Engineering a nanobody against a fly glutaredoxin

A methionine in a helix of mitochondrial glutaredoxin-2 from Brachycera lay at the heart of the site studied here, where the first two binding loops of a nanobody converged. All binding outcomes below are predictions, drawn from computer models of the two proteins in complex.

Target: MGSVVSQLPKASIVDMSSPQAVFVQNTLKQHKVVIFSKSSCPYCSMAKDQFKKLNVPYHVVELDQRNDCSDIQNVLGEMTGARTVPRCFIDGTFIGGGTDVKKMYETGALQKYFN

Starting nanobody: QVQLVETGGGLVQTGGSLRLSCKASGRILLNIIMGWFRQAPGKERDFVAKILVFLGTTTYADSVKGRFTISRDNASNMVYLLMNNLKPEDTAVYYCAARRNGPSLTDTPSAFDYWGQGTQVTVSS

Computed backbone of the complex, before any changes:
Amino acid sequence: MGSVVSQLPKASIVDMSSPQAVFVQNTLKQHKVVIFSKSSCPYCSMAKDQFKKLNVPYHVVELDQRNDCSDIQNVLGEMTGARTVPRCFIDGTFIGGGTDVKKMYETGALQKYFN
Amino acid sequence: QVQLVETGGGLVQTGGSLRLSCKASGRILLNIIMGWFRQAPGKERDFVAKILVFLGTTTYADSVKGRFTISRDNASNMVYLLMNNLKPEDTAVYYCAARRNGPSLTDTPSAFDYWGQGTQVTVSS
Repeated sequence: MGSVVSQLPKASIVDMSSPQAVFVQNTLKQHKVVIFSKSSCPYCSMAKDQFKKLNVPYHVVELDQRNDCSDIQNVLGEMTGARTVPRCFIDGTFIGGGTDVKKMYETGALQKYFN
Repeated sequence: QVQLVETGGGLVQTGGSLRLSCKASGRILLNIIMGWFRQAPGKERDFVAKILVFLGTTTYADSVKGRFTISRDNASNMVYLLMNNLKPEDTAVYYCAARRNGPSLTDTPSAFDYWGQGTQVTVSS
């Protein structure tokens, strides 16, 4: 009971009507590629570099430049299993952190989202 | 560590309706993808519908568009498949499926990590 709720689970635990949940939803609906990032993070730069090499648009949300950074990270944690940056999405689907995106580029998997 | 249990299958006449339910339990991430597949006798599992649970975005196989509706109730971790205007060719075992995380370009069974036990739907002439 309590431990599940406190960890928690509700989608239901992340209030989907909260400003931060709505912000994440709208951002993911408005852009094909979204990177939730912190501005000095090397892994965030790594992820951005892969999309730069493909010459595709990518939308960046720099969490460390926002007053609600921790609240957005809580939403991302419930979505992806981790609050860490980067959290990278294509077509609303979580694709990984920086090393995951780099590996997808190296194997050719990332490129397939843009053909 | 996600468990899926289907209910709601049964026998129905052509033109009838059924609603299938899938209860998800265990560690469920908000960006989970849930869906339905079906397997007719002697056939492979075919994609029916999926929903990106957090965004609410739905995708349907062409053969069921306009007749089937996938929906969710996040408070109870339930996903539903409302099947209207059923046809004999809809007869199959219906499976709930889920994908935790990770990219997928296809709606094949290999793109899904977790499966329910299946529930039989039989549409008689």

Numbering is sequential along each chain, with no antibody scheme applied. That methionine, the target's Met79, met the binder's Leu30 and Asn31 in CDR1 and Phe54 in CDR2. CDR3 reached across the target's Phe94 and Ile95 to Lys112 and Tyr113. Every mutation was made in the binder, and each mutant was compared with the baseline, the best design up to that point.

With F54Y/S104G, the modelled interface deteriorated sharply. No reliable binding mode emerged. Phe54 had lain against the target's Met16, Gln25 and Met79, and the backbone of Ser104 in CDR3 had hydrogen-bonded to its Tyr113. A hydroxyl may be unwelcome between methionines, and glycine may have loosened the loop, but the two effects could not be separated.

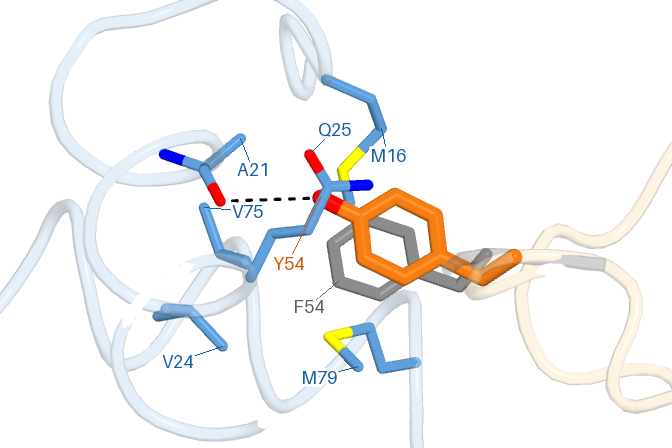
F54Y near Met16, Gln25 and Met79, with the old side chain gray, the new one orange and target residues blue. Here and below, any dashes link polar atoms that lie close in one sampled model; the description keeps to bonds found in a majority of the models.

The CDR3 mutant S104N/L105P/T106F made the modelled interface deteriorate. Asn104 only grazed the target's Tyr113, without the former hydrogen bond. Pro105 kept Tyr113 but gave up Lys112, which Phe106 took over. The binder's Pro103 also left the target's Ile95, suggesting a less well seated loop.

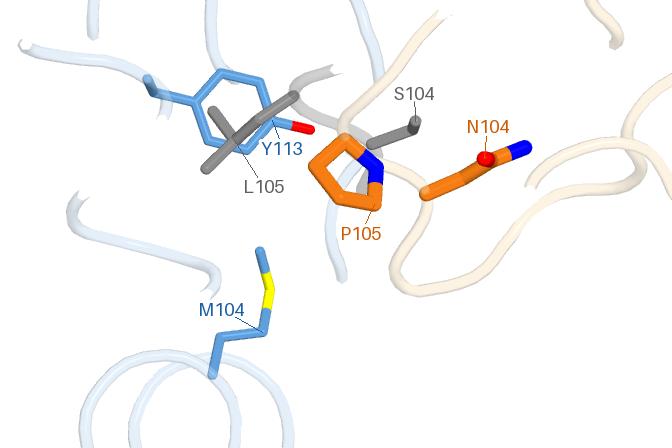
L105P and S104N near the target's Met104 and Tyr113, with the old binder laid onto the new pose.

A large deterioration of the modelled interface followed G102Q/T106F. Gly102 had brushed the target's Thr93 and Phe94, while Thr106 had made no lasting contact. The mutant could not be placed with confidence, so contacts offered no explanation.

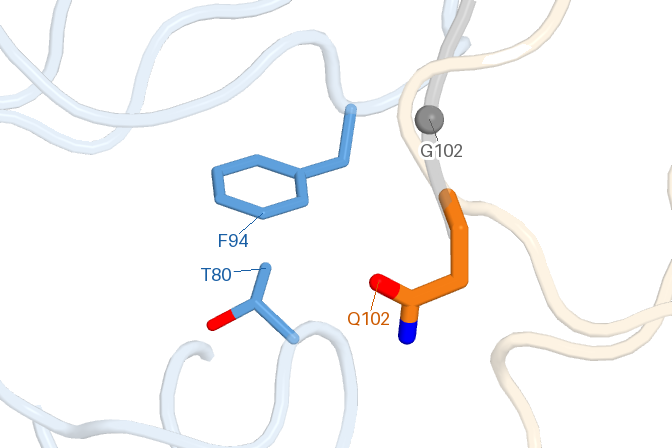
G102Q near the target's Thr80 and Phe94.

The modelled interface deteriorated with L105P/T106F. Pro105 met the target's Met104 and formed a backbone hydrogen bond to Tyr113, and Phe106 rested on Ala109 and Lys112. However, the binder shifted: its Arg27 gained a salt bridge to the target's Glu78, while its Leu30 lost Val14 and Met79. Gains in CDR3 apparently came at the expense of CDR1 packing.

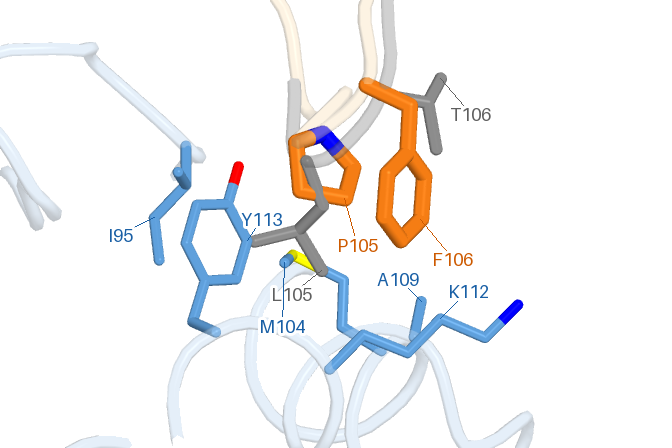
L105P and T106F near the target's Met104, Ala109, Lys112 and Tyr113, with the old binder laid onto the new pose.

With L30A/T106H, the modelled interface improved. Ala30 gave up leucine's contact with the target's Val14, yet still lay against Glu78 and Met79 and kept the backbone-to-backbone hydrogen bond with Glu78. His106, like threonine, found no steady partner. A small side chain may let CDR1 settle more easily, although neither mutation was tested alone. Both entered the baseline.

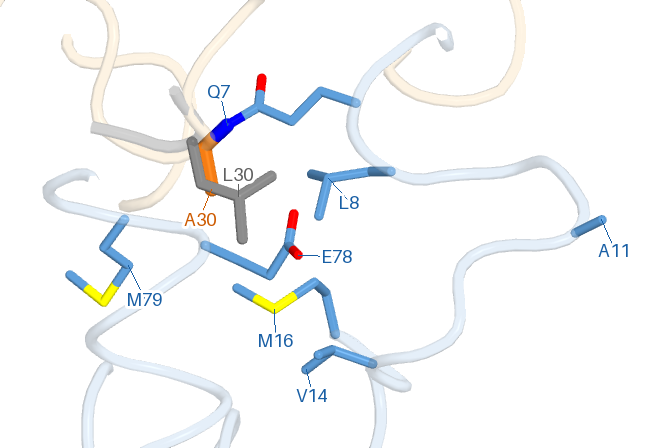
L30A near the target's Val14, Glu78 and Met79.

G26Y/P103I caused the modelled interface to deteriorate severely. No dependable complex was obtained. Gly26 in CDR1 had been free of steady contacts, whereas Pro103 had sat against the target's Ile95, Met104 and Tyr113. Isoleucine is also hydrophobic, but lacks the ring that may have held CDR3 in shape; replacing glycine could equally have strained CDR1.

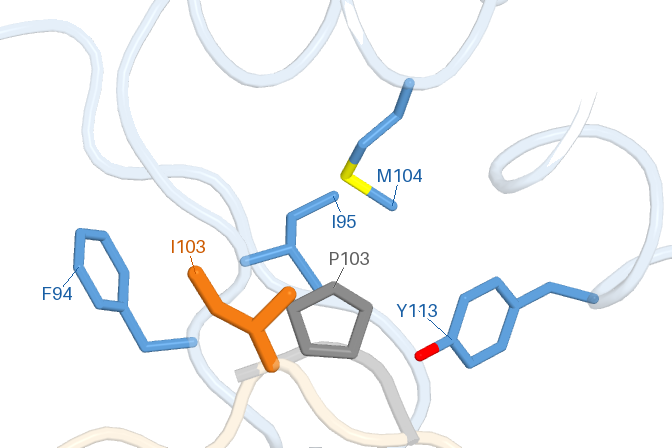
P103I near the target's Ile95, Met104 and Tyr113, with the mutant laid onto the earlier pose.

For L29R/F54M, the modelled interface deteriorated greatly. Leu29 in CDR1 had covered the target's Thr80 and Gly81; arginine instead hydrogen-bonded to the backbone of Gly77 and Glu78. Met54 retained most of phenylalanine's neighbours but lost Ala21 and the hydrogen bond to Gln25. The binder moved, and its Ala30 lost both Met79 and the bond to Glu78. The new polar contacts evidently did not compensate.

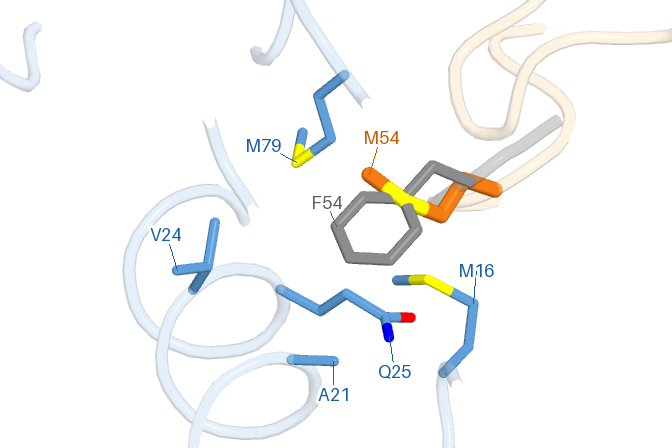
F54M near the target's Met16, Ala21, Gln25 and Met79.

A30L/P103Y brought a steep deterioration in the modelled interface. Leu30 added a contact with the target's Met16, while Tyr103 kept Ile95 and Met104 but lost Tyr113. In the shifted complex, backbone hydrogen bonds from the binder's Leu55 to Lys29 and from its Ser104 to Tyr113 disappeared. The added bulk probably displaced the loops.

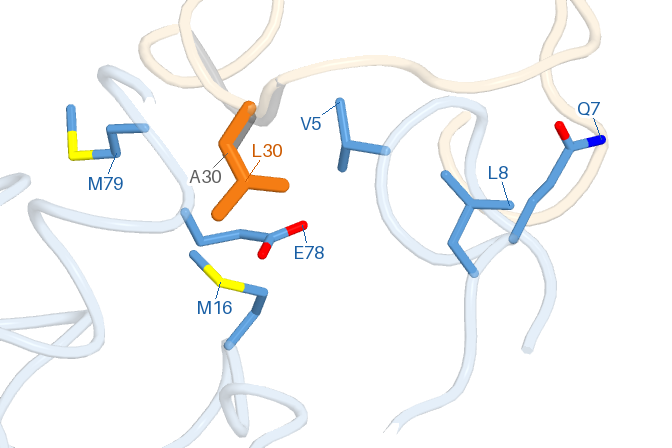
A30L near the target's Met16, Glu78 and Met79.

The modelled interface deteriorated markedly with I28V/L55Y. The models gave no trustworthy arrangement. Ile28 in CDR1 had lacked a steady partner, but Leu55 in CDR2 had nestled among the target's Gln25, Leu28, Lys29 and Gly92. A tyrosine ring may be too large for that space, though the valine could also have contributed.

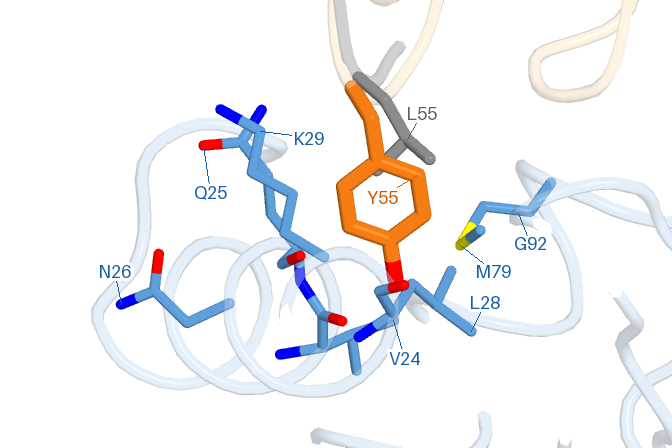
L55Y near the target's Gln25, Leu28, Lys29 and Gly92, with the mutant laid onto the earlier pose.

Under A30V/F54Y, the modelled interface deteriorated drastically. Again the binder found no convincing position. Valine put a branched side chain beside the backbone that had bonded to the target's Glu78, and tyrosine added polarity where Phe54 had met Met16, Ala21 and Met79. Either could have disturbed the fit.

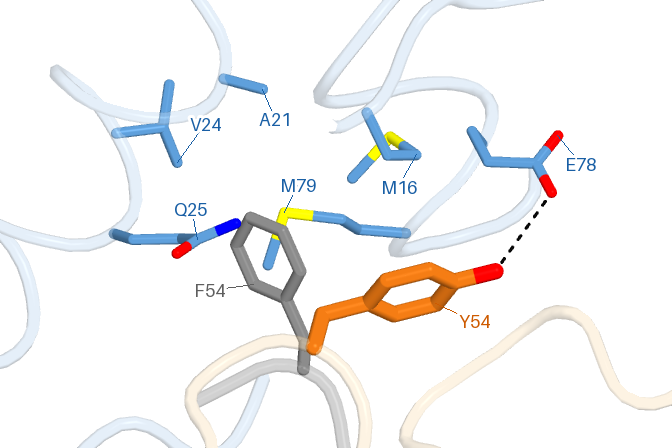
F54Y near the target's Met16, Ala21, Gln25 and Met79.

N31M/S104E led to a major deterioration of the modelled interface. Asn31 had touched the target's Met79 and hydrogen-bonded to the backbone of Gly92; methionine, lacking an amide, lost that bond and scarcely reached Met79. Glu104 lost the bond to Tyr113. The binder shifted, and its Leu29 and Ala30 shed packing contacts, as though polar anchors had been holding them in place.

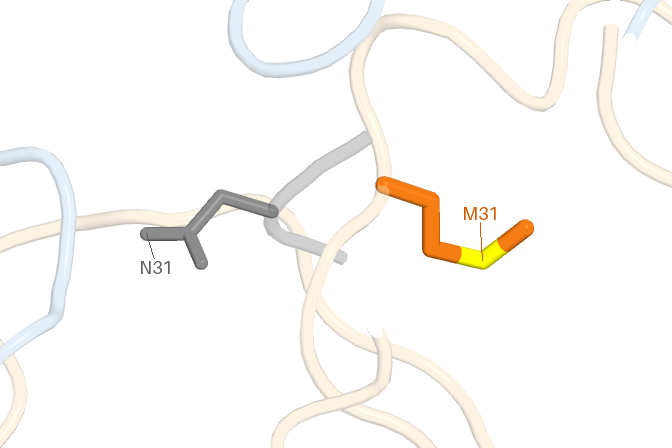
N31M, with the old binder laid onto the new pose and no target residue close enough to be drawn.

The modelled interface improved with R100Q/L105P. Neither arginine nor glutamine at CDR3 position 100 had a steady target contact. Pro105 kept Tyr113 but lost Lys112, and the binder's Leu55 stopped packing against Lys29. These contacts did not explain the gain; a stiffer loop or the removal of a positive charge might. Both mutations joined the baseline.

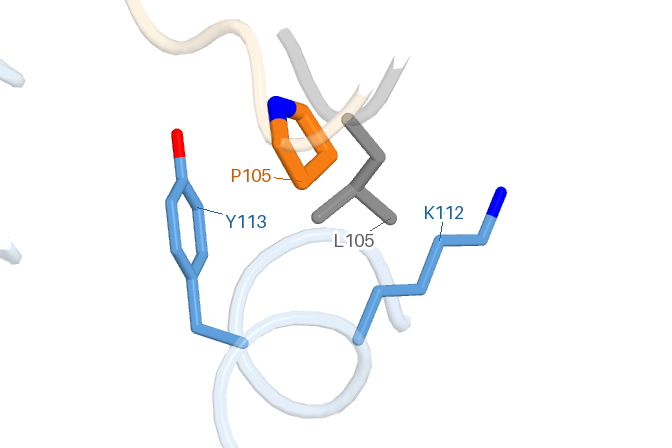
L105P near the target's Lys112 and Tyr113.

With R27K/N31Q/L52V came a pronounced deterioration of the modelled interface. Position 27 remained without steady contact. Gln31 touched the target's Met79 and Phe94 but lost asparagine's hydrogen bonds to Met79 and Gly92, suggesting that the amide's reach mattered. In CDR2, the shorter Val52 hardly reached Gly92 and lost Thr93. The binder's Asn101 also let go of Thr80 and Phe94.

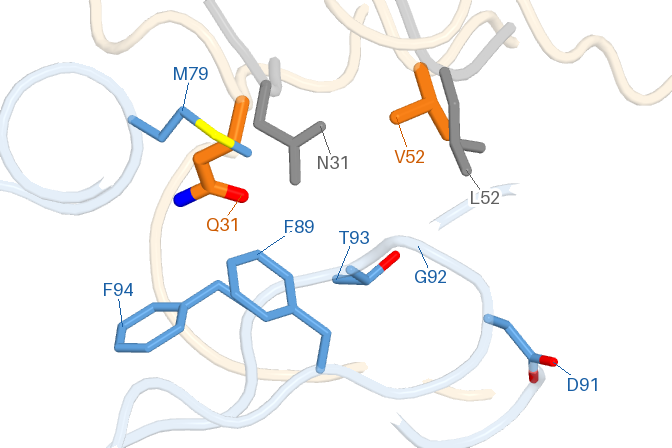
N31Q and L52V near the target's Met79, Gly92, Thr93 and Phe94.

G102Q/S104N/H106F improved the modelled interface. Gln102 gave up glycine's backbone hydrogen bond with the target's Phe94, but Asn104 preserved the one to Tyr113. Phe106 and Pro105 both lay against Lys112, whose long aliphatic stem suits nonpolar partners. The binder's Asn31 exchanged its bond to the Gly92 backbone for one to that of Met79. All three new residues had appeared in mutants that deteriorated, so their value seemed to depend on context. They were carried into the baseline.

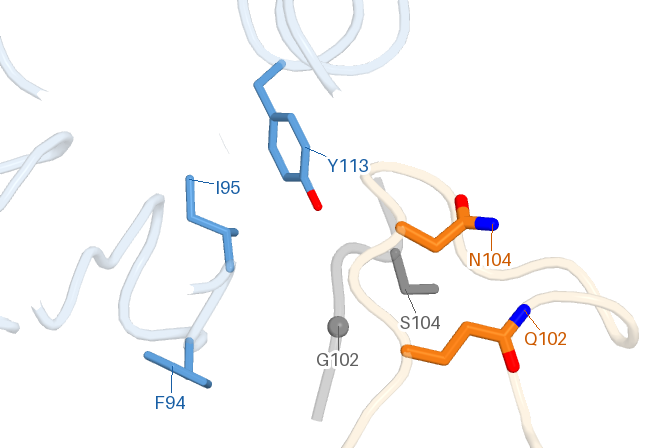
S104N and G102Q near the target's Phe94, Ile95 and Tyr113.

The modelled interface deteriorated heavily with A30I/N31W/P105Y. No credible complex formed in the models. Larger side chains had replaced both CDR1 residues bonded to the target's Glu78 and Met79, as well as the proline against Lys112 and Tyr113. Crowding was plausible but could not be assigned to one position.

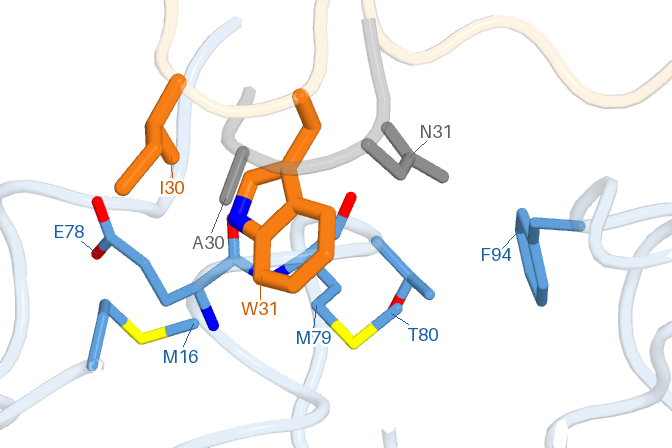
N31W and A30I near the target's Glu78, Met79 and Phe94.

P105L/F106T restored two starting residues, and the modelled interface deteriorated substantially. Leu105 touched the target's Thr93 and Tyr113, Thr106 made no steady contact, and neither covered Lys112. The binder's Leu52, Phe54 and Pro103 lost Thr93, Ala21 and Ile95, respectively. In this setting, the proline and phenylalanine pair seemed to support packing well beyond itself.

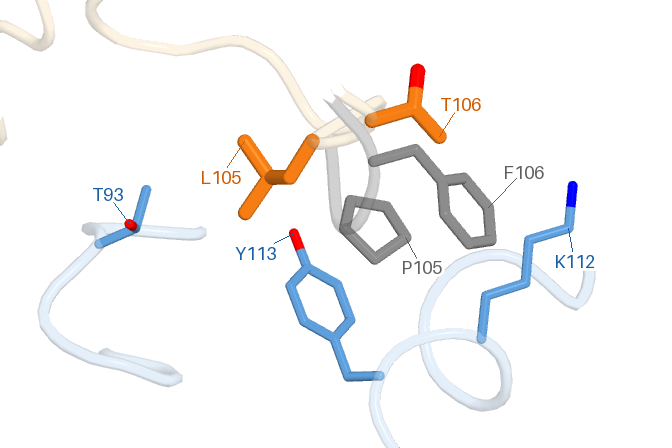
P105L and F106T near the target's Thr93, Lys112 and Tyr113.

After F54Y/L55F, the modelled interface deteriorated sharply. The binder had no well-defined placement. Phe54 and Leu55 had packed from the target's Met16 across to Gly92, with backbone hydrogen bonds to Gln25 and Lys29. Enlarging both may have overfilled this surface.

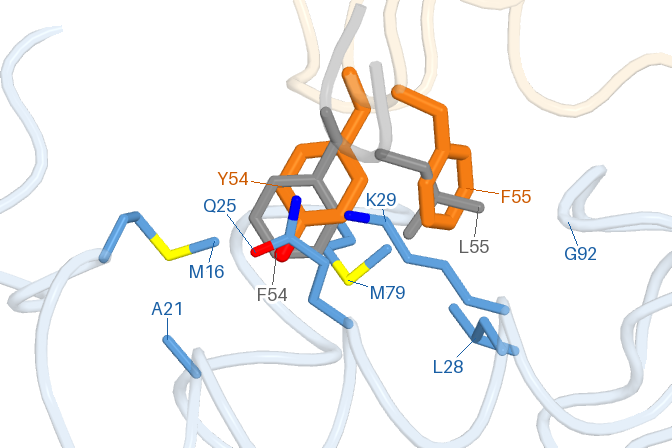
L55F and F54Y near the target's Met16, Gln25, Leu28, Lys29 and Met79.

The best design overall carried L30A/R100Q/G102Q/S104N/L105P/T106F. Its modelled interface was confidently predicted and greatly improved over the start.

Final nanobody: QVQLVETGGGLVQTGGSLRLSCKASGRILANIIMGWFRQAPGKERDFVAKILVFLGTTTYADSVKGRFTISRDNASNMVYLLMNNLKPEDTAVYYCAARQNQPNPFDTPSAFDYWGQGTQVTVSS

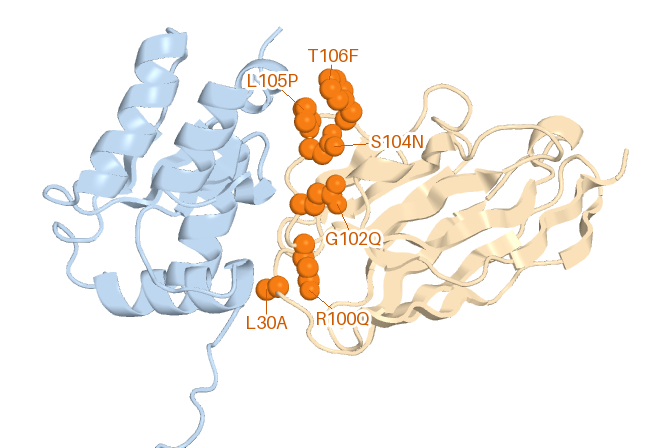
The final complex, with the target pale blue, the binder pale orange and the side chains that differ from the start as orange spheres.

The predictions favored a close fit around the target's Met79, though mutations always came in groups and single-position preferences remain inferences. In CDR1, that meant nonpolar Leu29 against Thr80, a small Ala30 with its backbone bonded to Glu78, and the short amide of Asn31 at the Met79 backbone. In CDR2, it meant Leu52 over Gly92 and Thr93, a plain aromatic Phe54 among Met16, Ala21 and Met79, and aliphatic Leu55 by Leu28 and Lys29. In CDR3, the models favored Pro103 against Ile95 and Met104, a backbone bond from position 104 to Tyr113, and Pro105 with Phe106 against Lys112, a pair that paid off only in designs already carrying Ala30 and Gln100. They argued against arginine at 29, added bulk at 30 or 31, tyrosine at 54, aromatic rings at 55, replacing Pro103, and new contacts won by pulling CDR1 off Met79.